# A nanobody at the strands and loops of a DUF4180 protein

The starting design is a nanobody (VHH) of 119 residues, modelled against a DUF4180 domain-containing protein from Cytophagales. All structures and binding effects described here are predictions, and none of the nanobodies has been made or assayed.

Target sequence: MNHSLHNINGQVIAELHANGTIIRDAQQFLEIMMNLPADKMVIHQACIDESFFDLRSGLAGEILQKVVNYSRQLGIVGDFSSYESKSLRDFIRESNKSNTVVFVSTLGDALKRLSA

Starting nanobody: QGQLVESGGGLVQPGGSLRLSCADAGSTSSNYLMAWYRQAPGKERELVARINPDGTIRYADFVKGRFTISRDNAKSTLYLQMNSLKPEDTAMYYCARVDLSSSEGSFYWGQGTRVTVSA

Numbering is sequential along each chain and follows no antibody scheme. Target residues are always labelled as such, and all others belong to the nanobody.

CDR3 lies along the target's N-terminal strands. The backbone of G105 hydrogen bonds to target L5, and those of L100 and S103 to target N7. V98 rests on target L5, L100 on target N7 and V12, and F107 on target H3, L5 and P37. L33 of CDR1 also meets target P37.

CDR2 faces a target loop, where R50, N52 and R58 converge on target D39, while P53 touches target V12. In the framework, Y37 and L47 hydrogen bond to target N35, and D61 to target Y70.

Each mutant is built on the best design so far, called the reference, and compared with it.

## CDR2 and CDR3 against the strands and the loop

The first mutant combines P53G and G105D. P53 sits against target V12, and G105 pairs its backbone with that of target L5. Computed binding goes down sharply, and the nanobody cannot be placed reliably. A carboxylate beside a leucine may be costly, and glycine may loosen CDR2, but the two effects are not separated.

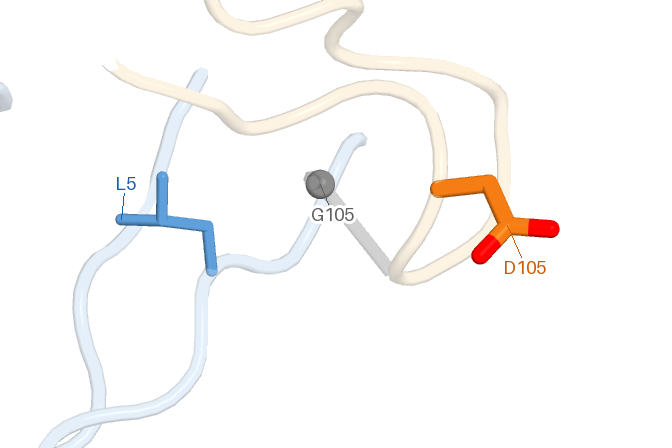
G105D beside target L5, with the mutant laid onto the reference pose; the old side chain is gray, the new one orange and the target's residues blue. The close-ups each come from a single predicted structure, whose polar contacts are dashed; the text counts only contacts that most of the models share.

R50H and N52R both alter CDR2. R50 lies across target P37 and A38, hydrogen bonds to the latter's backbone and forms a salt bridge with target D39, to which N52 donates a hydrogen bond. This mutant ranks far lower, with no dependable binding geometry. An arginine at 52 apparently cannot stand in for the one at 50.

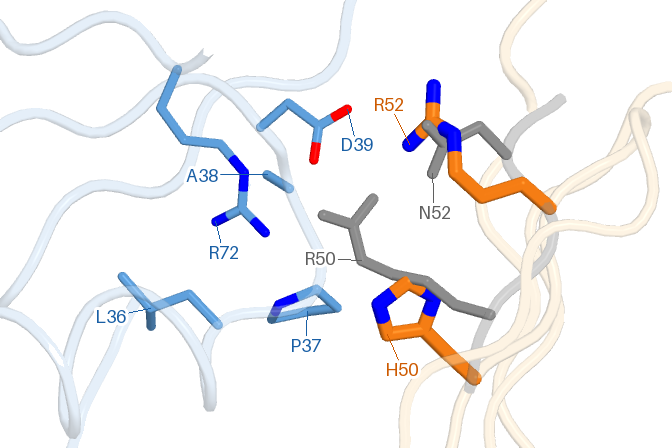
R50H and N52R near target P37, A38, D39 and R72.

G105A adds a methyl group where glycine offers only a backbone hydrogen bond to target L5. Predicted binding is improved, and the mutant becomes the reference. A105 now nestles against target L5, although the backbone bond is no longer seen and F107 leaves target H3. The gain probably comes from covering more of the leucine with nonpolar surface, perhaps helped by a less flexible backbone.

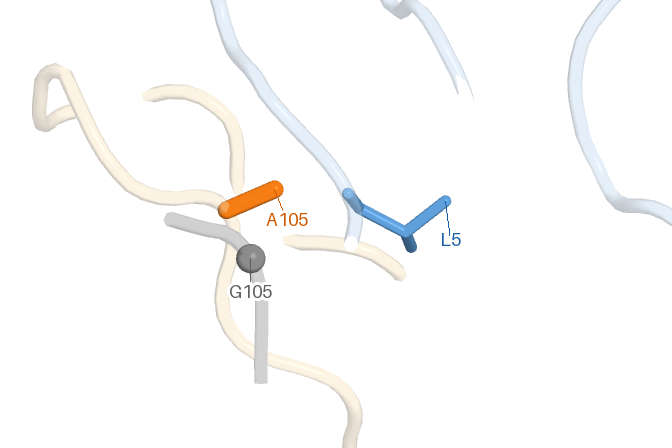
G105A next to target L5.

## The CDR3 serines

S103T puts a branched side chain on a residue that, in the new reference, only grazes target H6 and N7. The modelled interaction is about as strong as before. T103 makes a main-chain hydrogen bond with target N7, and the bond between position 105 and target L5 returns. These bonds seem to come and go with little consequence, and the edit is not kept.

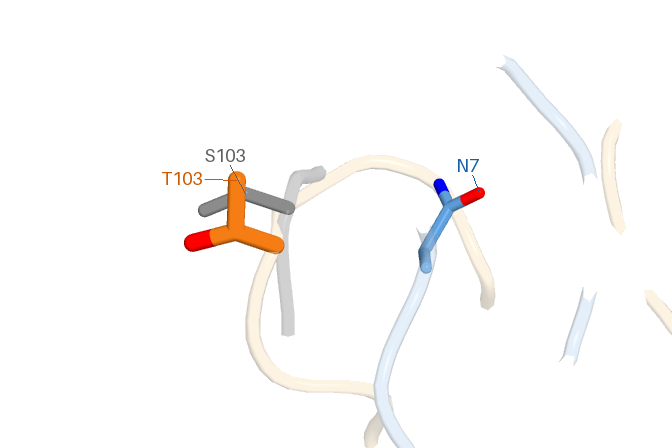
S103T alongside target N7.

S102G removes the side chain of the neighbouring serine, whose backbone hydrogen bonds to target N7. Predicted binding is essentially unchanged. G102 has no lasting contact with the target, which suggests that the bond contributes little. The reference retains serine.

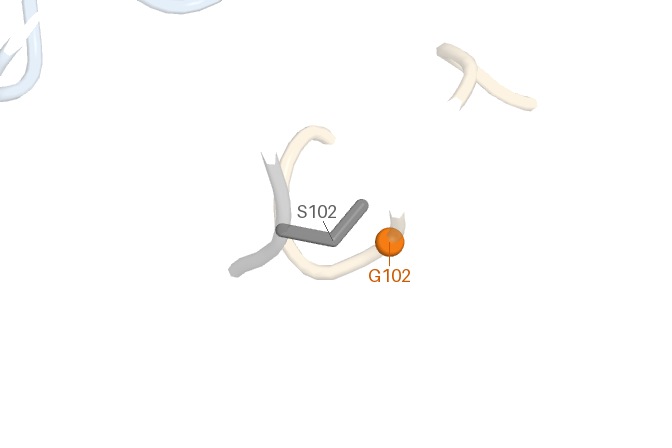
S102G, with no target residue near enough to be drawn.

## CDR2 and its surroundings

R58H is paired with E104F. R58 forms a salt bridge with target D39 while lying near the positive target R72, and E104 in CDR3 just brushes target L5. The modelled interface deteriorates severely, leaving no trustworthy pose. Histidine, shorter and mostly neutral, probably cannot maintain the salt bridge, though the new phenylalanine may share the blame.

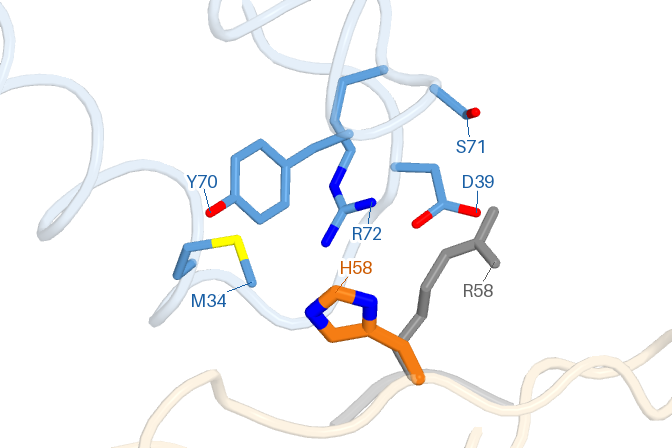
R58H, laid onto the reference pose, near target M34, D39, Y70, S71 and R72.

P53A replaces the CDR2 proline, which no longer touches the target consistently in this reference. The mutant ranks about level and is not carried forward. Alanine makes no regular contact either, so the ring appears dispensable for both packing and loop shape.

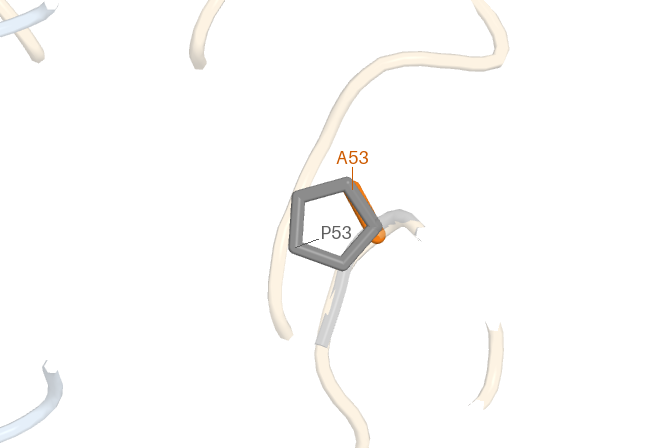
P53A, with no target residue within drawing range.

L33Y and R50W bring in large aromatic rings. L33 and R50 both lean on target P37, and R50 also bonds to target A38 and D39. Predicted binding is greatly reduced, and the model finds no convincing placement. The rings may crowd the target's proline, and tryptophan offers no charge to the aspartate.

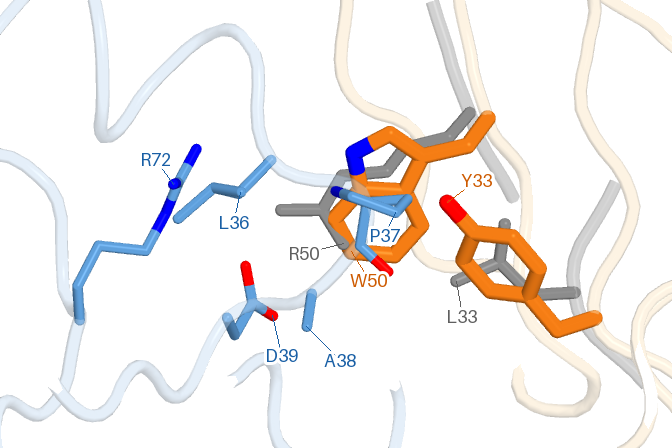
R50W and L33Y by the target loop from L36 to D39 and target R72.

R58Y, made alone, exchanges the arginine that pairs with target D39 for a neutral ring. Computed binding drops steeply, and the nanobody's position becomes uncertain. Removing a positive charge near target R72 might relieve repulsion, but the salt bridge appears to be worth much more. The ring may also fit poorly.

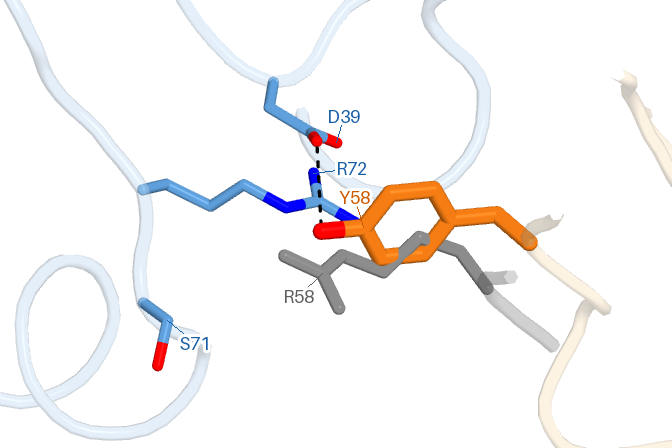
R58Y among target D39, S71 and R72.

R50V and L100T shorten side chains in separate patches. R50 spans target P37 to D39, while L100 lies on target N7 and V12. The modelled interaction gets much weaker, and no reliable complex emerges. Valine cannot supply arginine's polar bonds and threonine has less nonpolar surface than leucine, so either edit could contribute.

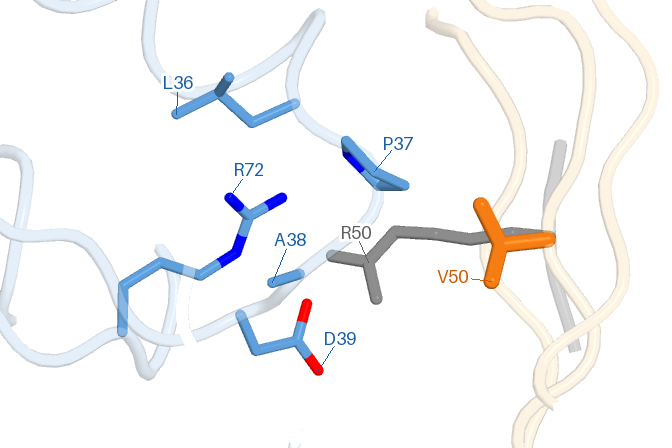
R50V facing target P37, A38, D39 and R72.

R50H now appears by itself, changing the residue that grips target P37, A38 and D39 while leaving N52 intact. It ranks far below the reference, again without a credible pose. The histidine edit is thus enough for a large loss, probably because it lacks the reach and steady charge needed to engage the target's backbone and carboxylate together.

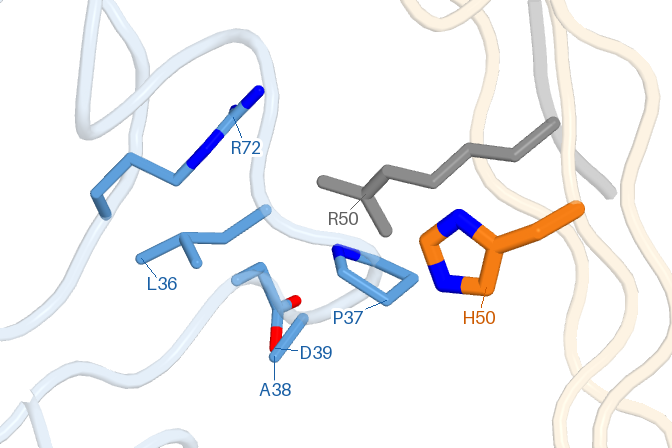
R50H alone, with target L36 to D39 and R72.

## The nonpolar patch at target L5 and P37

N31I in CDR1 comes with F107M in CDR3. N31 makes only glancing contact with target G10, whereas F107 lies against target L5 and P37. Computed binding goes up substantially, and both edits join G105A in the reference.

M107 keeps the same partners as the phenylalanine, V98 now reaches target P37 as well, and I31 has no persistent target contact. Flexible methionine may fit this patch better than a rigid ring, letting V98 settle closer. Neither edit is tried alone, however, so an indirect contribution from I31 remains possible.

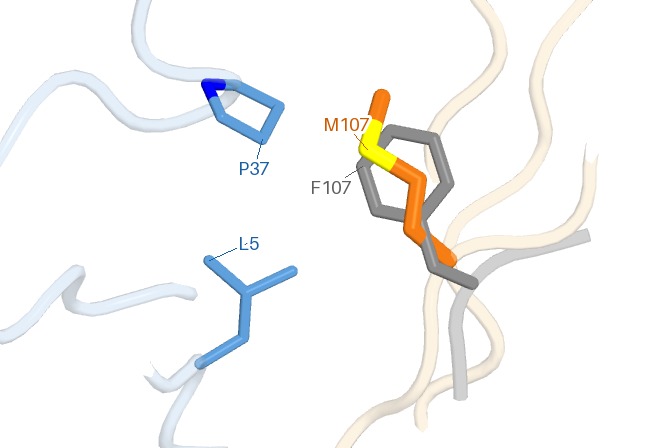
F107M against target L5 and P37.

## Position 50 and the target loop

R50G deletes the side chain that covers target P37 and A38 and pairs with target D39. The modelled interface deteriorates markedly. G50 has no stable hold on the target, and V98 loses its contact with target P37. The arginine may therefore support neighbouring packing in addition to making its own bonds.

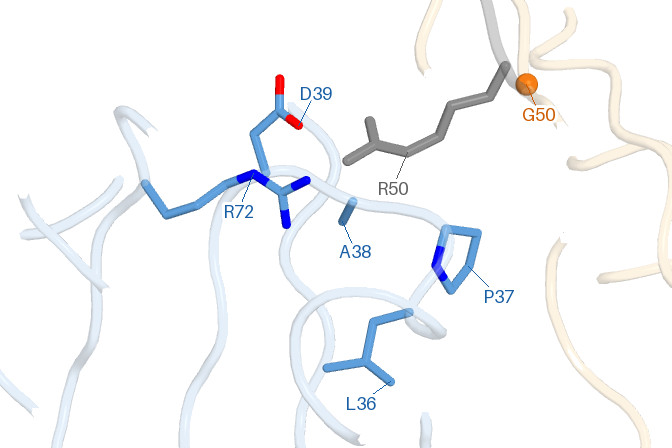
R50G opposite target P37, A38, D39 and R72.

R50Y and S103Y place tyrosines at that same loop contact and in CDR3, where S103 now shares a backbone hydrogen bond with target N7. Predicted binding is strongly reduced, even though much of the contact survives. Y50 rests on target P37 and A38 and hydrogen bonds to target D39, while Y103 keeps the backbone bond and adds packing against target I8. Missing are the salt bridge and the bond to the backbone of target A38. Their loss is the likely cause, given the other edits at 50, though Y103 cannot be excluded.

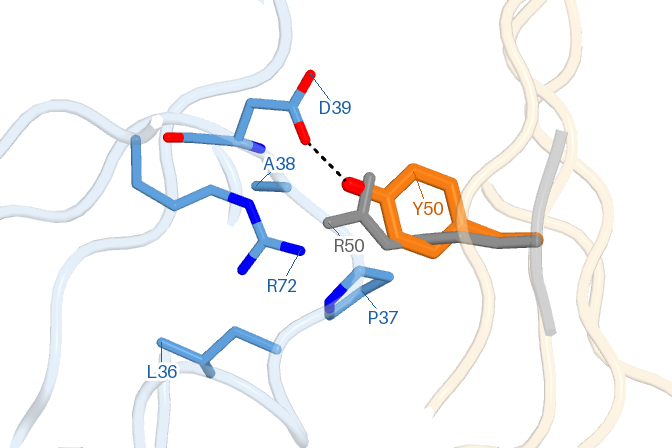
R50Y beside target L36 to D39 and R72.

## CDR3 along the target strands

S102G and A105V are made together. The backbone of S102 bonds to target N7, and A105 has both packing and a backbone bond with target L5. Computed binding stays about the same, so the reference stands. G102 keeps its bond and V105 spreads over target L5, H6 and N7, but the backbone bonds at 103 and 105 disappear, as does the contact of V98 with target P37. The wider packing may roughly offset those losses.

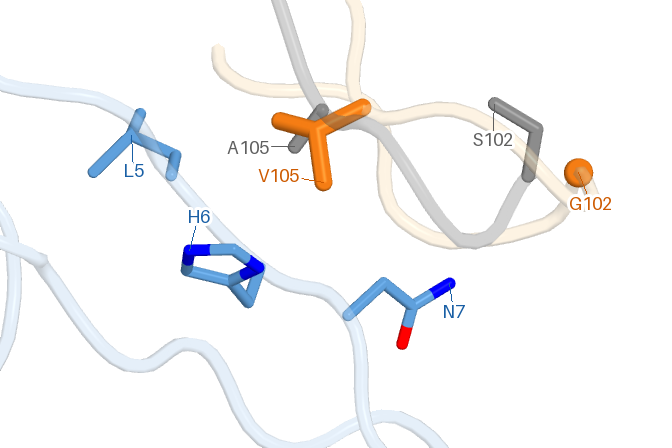
A105V and S102G along target L5, H6 and N7.

S102E and A105E put glutamates at the same positions, facing target N7 and L5 respectively. The modelled interaction becomes far weaker. Neither glutamate stays in touch with the target, and V98 parts from target P37. Together with the earlier G105D mutant, this suggests that negative charge is unwelcome beside target L5, although each acidic edit at 105 comes with a second change.

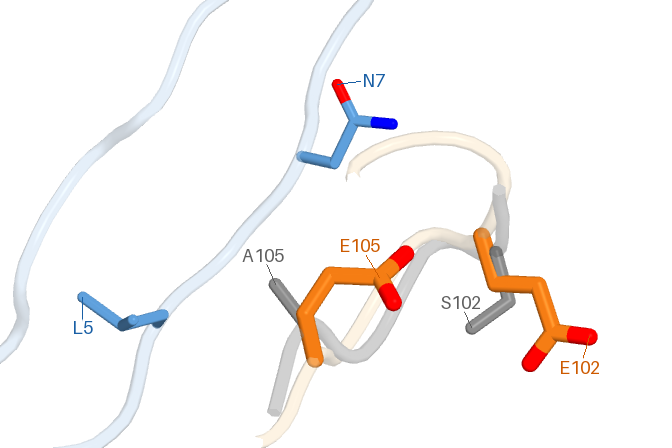
A105E and S102E near target L5 and N7.

S103T is tried on the present reference, where serine already pairs its backbone with target N7. The ranking hardly moves, and serine is retained. Threonine makes the same bond, and its extra methyl group appears to find nothing useful to touch.

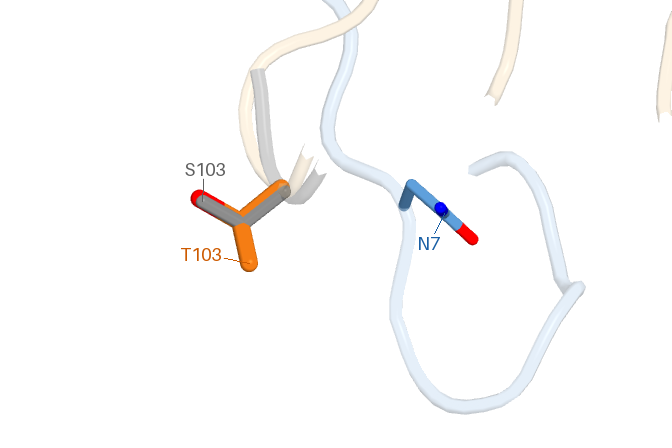
S103T with target N7.

P53G is combined with L100V. P53 only skims target G10 and V12, while L100 covers target N7 and V12 and bonds to the former through its backbone. This mutant ranks lower. V100 keeps only the packing against target N7. In CDR2, R50 no longer lies on target P37 and A38, and N52 loses its bond to target D39. New contacts, Y32 with target V12 and the E104 backbone with target N7, do not compensate. A shorter side chain at 100, a looser CDR2, or both may shift how the nanobody sits.

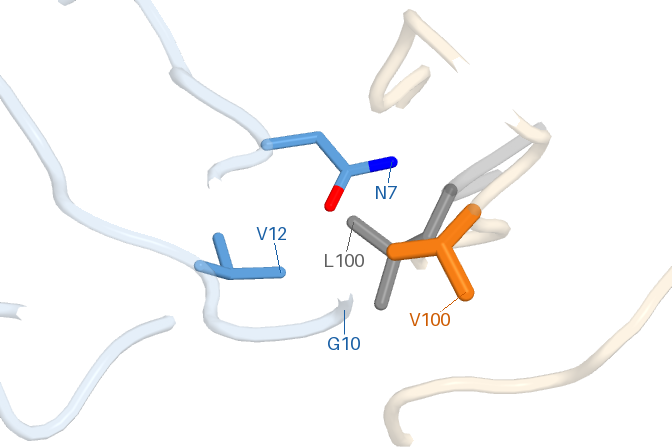
L100V near target N7, G10 and V12.

S103E introduces a negative charge at the serine whose backbone meets target N7. Predicted binding is practically unchanged, and the edit is not adopted. E103 preserves the hydrogen bond, consistent with a position that works mainly through its main chain.

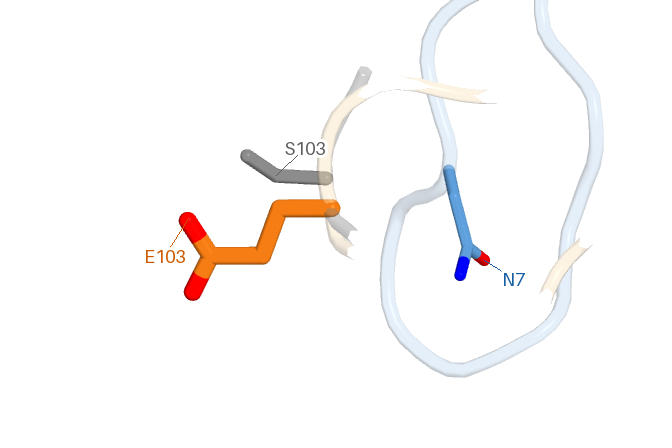
S103E next to target N7.

## The interface as a whole

The best design carries N31I, G105A and F107M. It ranks far higher than the starting nanobody, and its interface is predicted with confidence.

Final nanobody: QGQLVESGGGLVQPGGSLRLSCADAGSTSSIYLMAWYRQAPGKERELVARINPDGTIRYADFVKGRFTISRDNAKSTLYLQMNSLKPEDTAMYYCARVDLSSSEASMYWGQGTRVTVSA

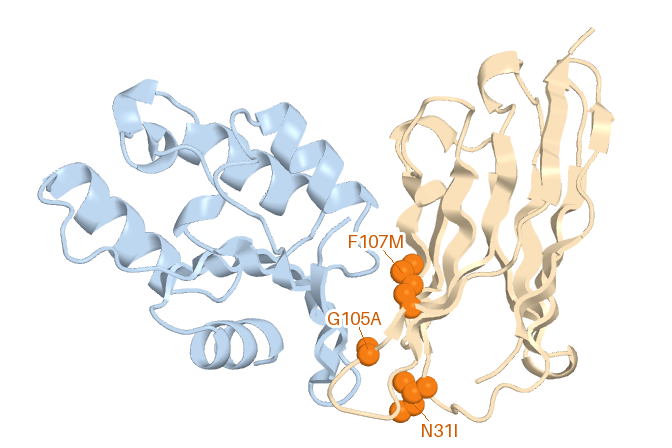
The whole final complex, with the target pale blue, the nanobody pale orange and the side chains changed by N31I, G105A and F107M as orange spheres.

Above all, the predictions favor arginines at 50 and 58, directed at target D39 and accompanied by the hydrogen bond from N52. Every mutant that replaces either arginine ranks far lower, so the nearby target R72 is a poor reason to remove them. The framework contacts of Y37, L47 and D61 with target N35 and Y70 remain in the final design, but no edit probes their importance.

Around target L5 and P37, the predictions favor closely fitting nonpolar side chains: alanine at 105, with valine tolerated alongside S102G, and methionine at 107, whose benefit is seen only together with isoleucine at 31. Leucine at 100 seems worth keeping for its reach to target V12, on the evidence of paired edits. There is more freedom at 53, which accepts alanine, at 102, which accepts glycine, and at 103, which accepts threonine or glutamate.

The models argue against acidic residues at 105 and shorter ones at 100, and most clearly against exchanging either CDR2 arginine for a small, neutral or aromatic side chain.